Scientist: The binder covers a surface of helix, strand and loop on a bacterial DUF1330 domain-containing protein.

The target is: MMSGYVIFNIKITNPENYKEYIEKVKPVAEKFGAEYIVRGGEFELIEGNWEHPRTIVIKFPSYEKAQEWYNSEEYKPIKKIRLDNAISNGIIIKGE

The starting minibinder, of 84 residues, is: DLEEVFRDLMVIREMAKMGLRGDMIANVRALGREHPEISRDIVEEIVDIARREPLEEAFERILRIIEKHYPQYRDVVEEVRRRR

In silico complex, binder last:
Amino acid sequence: MMSGYVIFNIKITNPENYKEYIEKVKPVAEKFGAEYIVRGGEFELIEGNWEHPRTIVIKFPSYEKAQEWYNSEEYKPIKKIRLDNAISNGIIIKGE
Amino acid sequence: DLEEVFRDLMVIREMAKMGLRGDMIANVRALGREHPEISRDIVEEIVDIARREPLEEAFERILRIIEKHYPQYRDVVEEVRRRR
Repeated sequence: MMSGYVIFNIKITNPENYKEYIEKVKPVAEKFGAEYIVRGGEFELIEGNWEHPRTIVIKFPSYEKAQEWYNSEEYKPIKKIRLDNAISNGIIIKGE
Repeated sequence: DLEEVFRDLMVIREMAKMGLRGDMIANVRALGREHPEISRDIVEEIVDIARREPLEEAFERILRIIEKHYPQYRDVVEEVRRRR
């Protein structure tokens, strides 16, 4: 079974409101088997552009579990906090 | 743009308040990329401070470094200080 990964690249626009997202998202994602691999770590831009300063990498047991989490009723109100208080790029990608 | 610098500094402050060192450093580097008038040497000095010191103390030193070297940002720094 191949793992699924969610990668977010986030520019927080309202940090006081965004704190709630940071606090709430991890427990909910973990119910879907998520493992946070990177959660806002320092990075070096080595080539090209990496638009936003906050990078998140989340491993899920499968691509389908990542999709289930992203589209879940539990995540929906939490997702809204991020969408309202940040600019983000995101992908779900199949692993090995 | 002064409003962008203000917003970027407010994010950096919140990262410091939340104890998120990696995010704080990443946002300092983003500040340098988005505002190239801030020299690379100054950005690296600020990053070194953020790596070594308690984060809220580091943020205050960062504000002092910015206002010392970039008088055009003094009003921005003062506004950041007002919005505790």

Colleague: Every structure and effect we discuss is predicted, with no binding measurements involved. Each design is compared with its parent, the best design so far.

Scientist: What does G22S/N27Q do?

Colleague: In binder helix 2, Gly22 grazes target Gly40, Gly41 and Glu42, while Asn27 rests on target Pro53. Predicted affinity is lower. The binder cannot be placed reliably, so contacts offer no explanation.

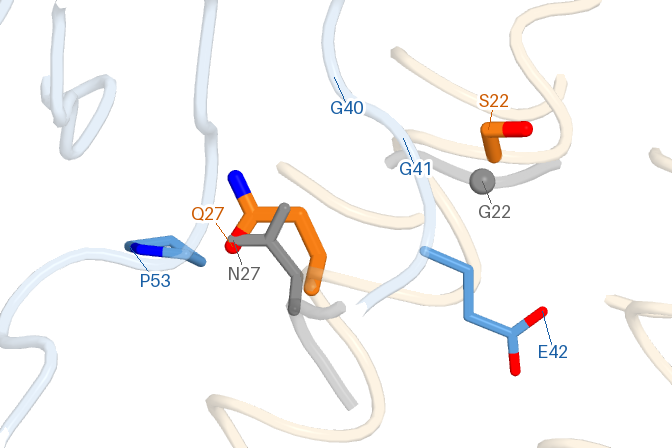
G22S/N27Q near target Gly40, Gly41, Glu42 and Pro53, with old side chains gray, new ones orange and target residues blue. Here and below, any dashes link polar atoms that lie close in one sampled model; the description keeps to bonds found in a majority of the models.

Scientist: And M18V, in helix 1?

Colleague: Met18 lies against target Lys19 and Ile22. Predicted binding is improved, making this the parent. The binder shifts, with Val18 meeting target Pro15 and Glu16 and making a backbone hydrogen bond to Lys19. Binder Met15 and Arg33 gain contacts, although binder Asp23 leaves target Gly40 and binder Glu34 loses its salt bridge to target Lys11. The shorter side chain may let the helix settle more snugly.

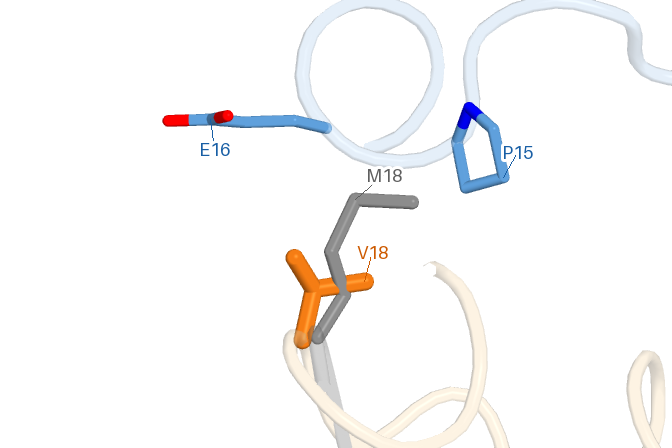
M18V beside target Pro15 and Glu16, with the old binder overlaid on the new pose.

Scientist: What about R33W/R51H?

Colleague: Arg33, in helix 2, covers target Phe43 and Leu45; Arg51, in helix 3, forms a salt bridge with target Glu42. The calculation strongly disfavors the pair and yields no dependable placement. Either added bulk or lost charge could be responsible.

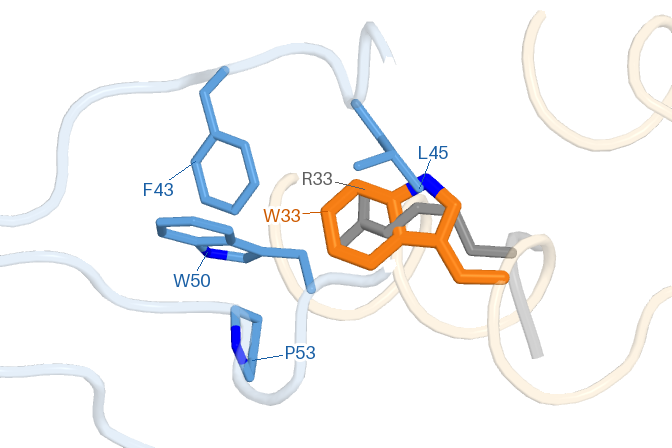
R33W with target Phe43, Leu45, Trp50 and Pro53.

Scientist: How does L20D fare?

Colleague: Leu20, in a binder loop, touches target Ile22. Predicted affinity is much lower. The binding geometry is uncertain, but a carboxylate would probably shed water at a cost beside that hydrophobic side chain.

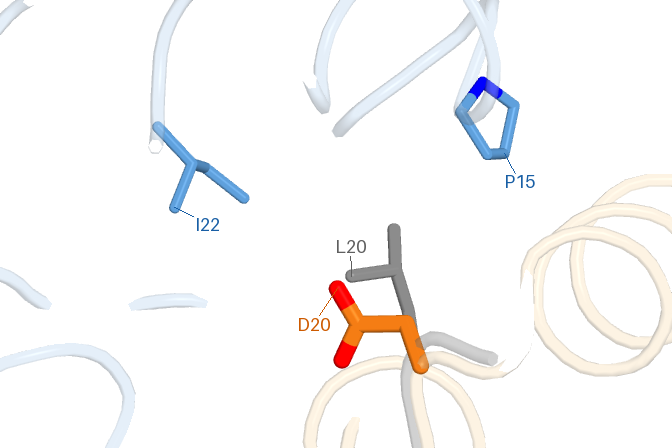
L20D overlaid on the parent's pose, near target Pro15 and Ile22.

Scientist: And E14L/R33F?

Colleague: Glu14, in helix 1, touches target Pro15 near the similarly charged Glu16; binder Arg33 lies on target Phe43 and Leu45. The predicted effect is strongly negative. No reliable arrangement emerges, and neither mutation can be blamed separately.

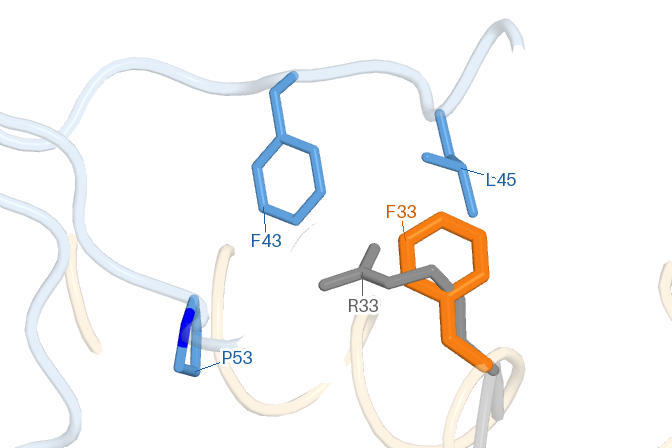
R33F with target Phe43, Leu45 and Pro53.

Scientist: What happens with M15L?

Colleague: Met15, in helix 1, spans target Ile12 and Pro15. Predicted binding is reduced. Leucine keeps only Pro15, which binder Val11 no longer touches. Methionine's longer, flexible chain seems better able to reach Ile12.

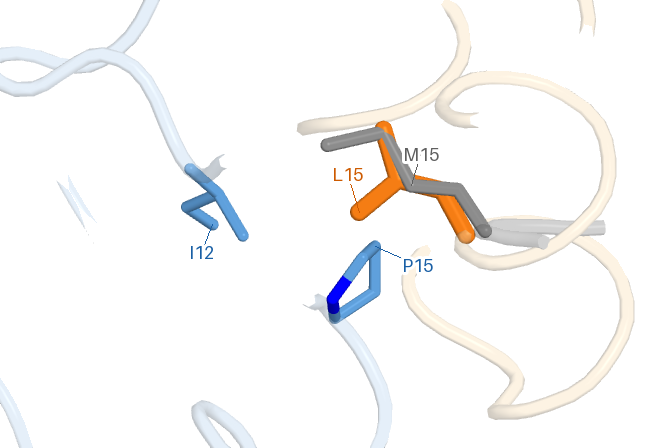
M15L beside target Ile12 and Pro15.

Scientist: And R33E?

Colleague: Arg33 contacts target Phe43 and Leu45. The mutation is predicted to be deleterious. Glutamate finds no lasting contact, suggesting that arginine's length suits this nonpolar patch.

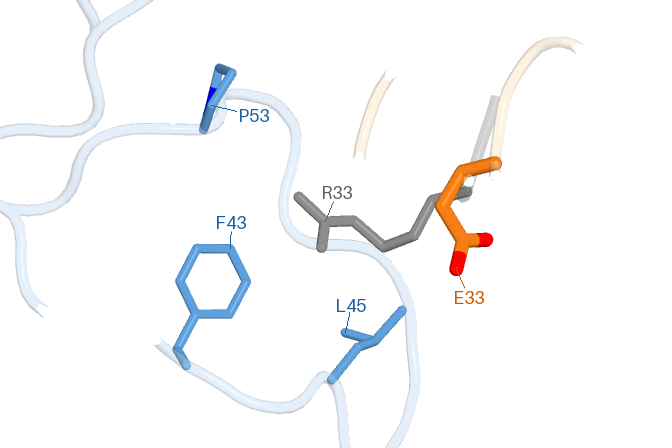
R33E near target Phe43, Leu45 and Pro53.

Scientist: What about A26L/K68R?

Colleague: Ala26, in helix 2, touches target Pro53; Lys68, in helix 4, has no stable target contact. Predicted affinity is much higher, and both mutations carry forward. Leu26 reaches across target Gly40, Glu42, Pro53 and Arg54, while Arg68 stays unengaged. Leucine probably fills space that alanine leaves empty, though this pair alone cannot establish that.

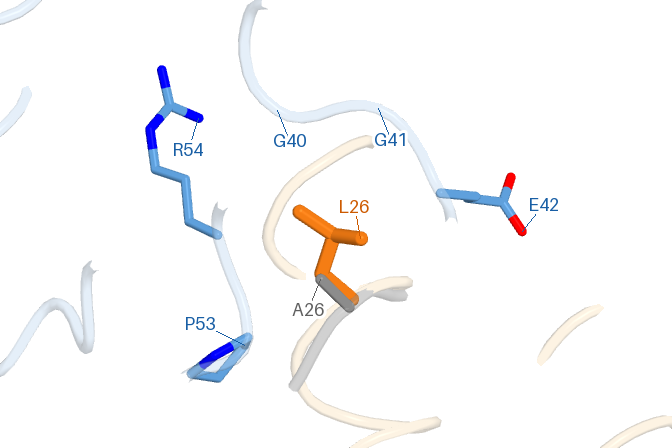
A26L with target Gly40, Gly41, Glu42, Pro53 and Arg54.

Scientist: What does E53L do?

Colleague: Binder Glu53 sits in a loop without a persistent target partner. Predicted binding is essentially unchanged, so the parent stays. Leucine finds no partner either, which probably explains the indifference.

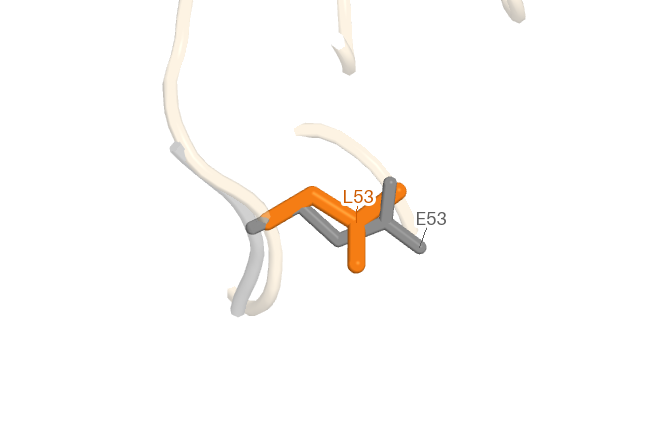
E53L, with no target residue near enough to draw.

Scientist: And E14D/F59I?

Colleague: Glu14 rests on target Pro15 near Glu16; Phe59, in helix 4, has no regular target contact. The predicted effect is positive, giving a new parent. Asp14 keeps Pro15 without crowding Glu16's charge, and Ile59 remains unengaged. Elsewhere, binder Leu20 gains contact with target Ile22, while binder Asp8, Val11 and Arg33 lose their interactions with target Lys11, Pro15 and Leu45, respectively. Less repulsion is plausible, but neither mutation is isolated.

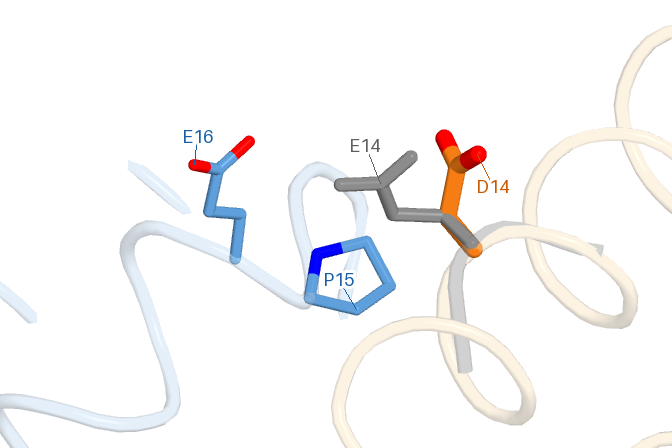
E14D beside target Pro15 and Glu16.

Scientist: How does R33L/R51E fare?

Colleague: Arg33 touches target Phe43, and Arg51 pairs with target Glu42. The design is disfavored by the calculation. Leu33 loses contact, Glu51 puts negative charge near Glu42, and binder Ile25 leaves that residue. Lost packing and repulsion may both contribute.

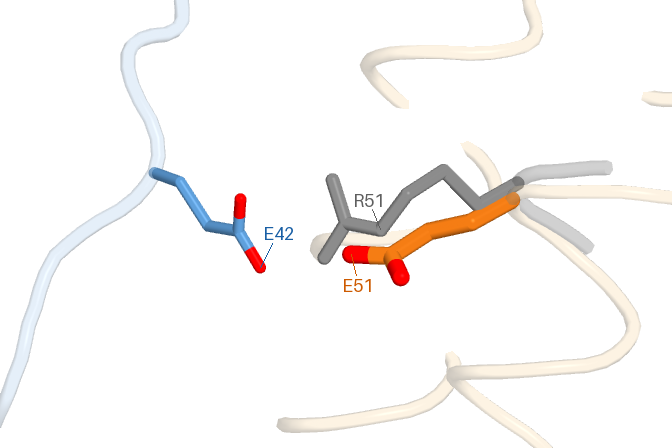
R51E with target Glu42.

Scientist: And L26R/R33F?

Colleague: Leu26 covers target Gly40, Glu42, Pro53 and Arg54; Arg33 meets target Phe43. Predicted binding is greatly reduced. Arg26 keeps Pro53 and hydrogen-bonds to Gly40's backbone, but sits near positively charged Arg54, while Phe33 makes no lasting contact. Repulsion and lost packing probably outweigh the new bond.

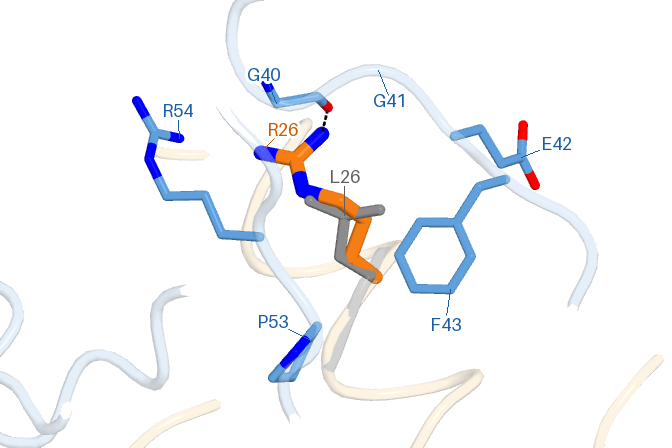
L26R among target Gly40, Glu42, Pro53 and Arg54.

Scientist: What about D8Q/V18D, in helix 1?

Colleague: Asp8 brushes target Lys11; Val18 sits against target Pro15, Glu16 and Lys19. The pair is predicted to be strongly deleterious. Gln8 is unengaged. Asp18 hydrogen-bonds to Glu16's backbone and keeps the bond to Lys19, but loses packing against Pro15 and Lys19. Binder Leu20, Ile25 and Arg29 also lose contacts. A charge probably substitutes poorly for valine's nonpolar surface, though D8Q may contribute.

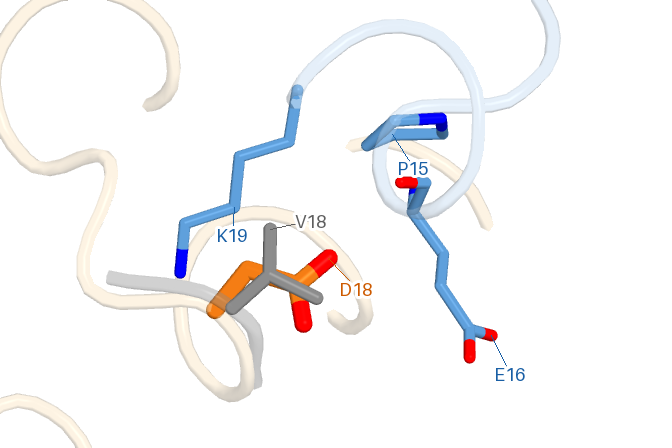
V18D beside target Pro15, Glu16 and Lys19.

Scientist: And L26A/R51S?

Colleague: Leu26 spans target Gly40, Glu42, Pro53 and Arg54, and binder Arg51 bridges to Glu42. Predicted affinity is lower. Ala26 retains only Pro53, Ser51 has no partner, and binder Ile25 leaves Glu42. This fits a role for leucine's bulk, but the missing salt bridge could also explain it.

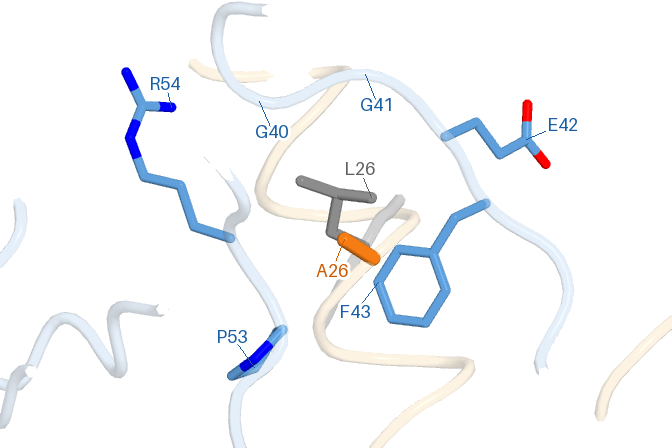
L26A among target Gly40, Glu42, Pro53 and Arg54.

Scientist: What happens with D23E/R33H?

Colleague: Asp23, in helix 2, forms a salt bridge with target Arg54; Arg33 touches target Phe43. The predicted effect is negative. Glu23 keeps the bridge and adds target Ile12, but His33 disengages. Binder Asn27 also leaves target Pro53, and binder Arg29 loses its bridge to target Glu42. These losses may outweigh the gains, with either mutation responsible.

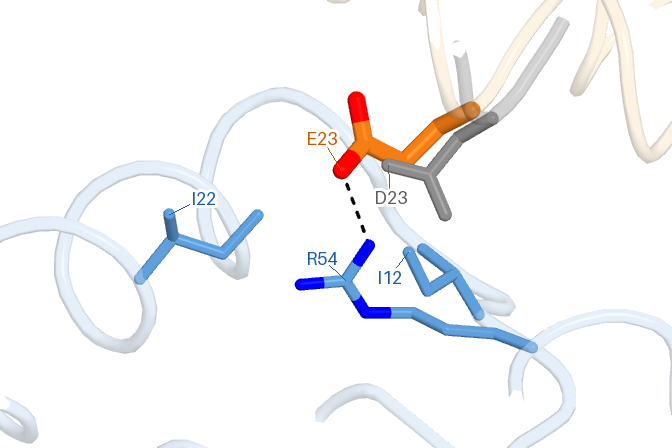
D23E with target Ile12, Ile22 and Arg54.

Scientist: And D23Y?

Colleague: Asp23 pairs its charge with target Arg54. Predicted affinity is far lower. Tyrosine touches target Ile12 and Ile22 and hydrogen-bonds to Arg54, but the salt bridge disappears and binder Ile25 leaves target Glu42. Extra packing apparently cannot replace a compact, complementary charge.

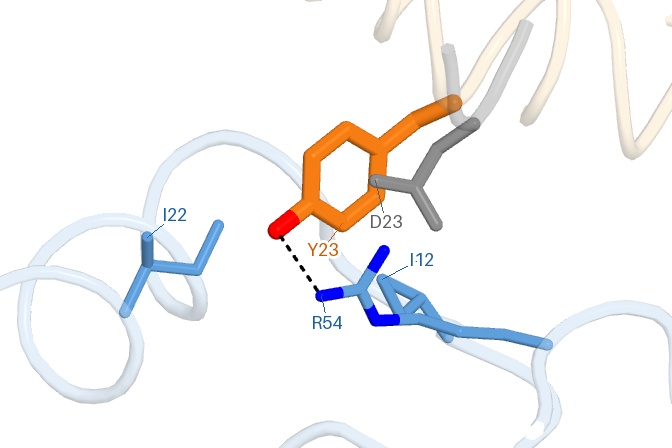
D23Y with target Ile12, Ile22 and Arg54.

Scientist: Which design is best overall?

Colleague: E14D/M18V/A26L/F59I/K68R, with a confidently modelled interface and much higher predicted affinity than the start.

Its sequence is: DLEEVFRDLMVIRDMAKVGLRGDMILNVRALGREHPEISRDIVEEIVDIARREPLEEAIERILRIIERHYPQYRDVVEEVRRRR

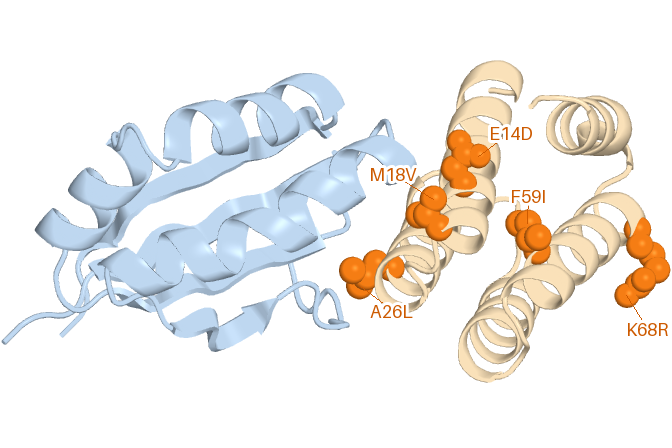
The final complex, with the target pale blue, the binder pale orange and side chains differing from the start as orange spheres.

Scientist: So what does this target want from a binder?

Colleague: Around target Ile12, Pro15 and Ile22, the predictions favor nonpolar binder side chains of fitting shape: flexible Met15, compact Val18 and Leu20. Across target Gly40, Glu42, Pro53 and Arg54, they favor leucine at binder position 26, and near target Glu16, the shorter Asp14, though both preferences come from paired mutations.

The favored designs also keep binder Asp23 opposite target Arg54, binder Ile25, Arg29 and Arg51 around target Glu42, and binder Arg33 against target Phe43. The predictions argue against acids at the nonpolar contacts, like charges facing target Glu42 or Arg54, and giving up packing or a salt bridge for a new hydrogen bond.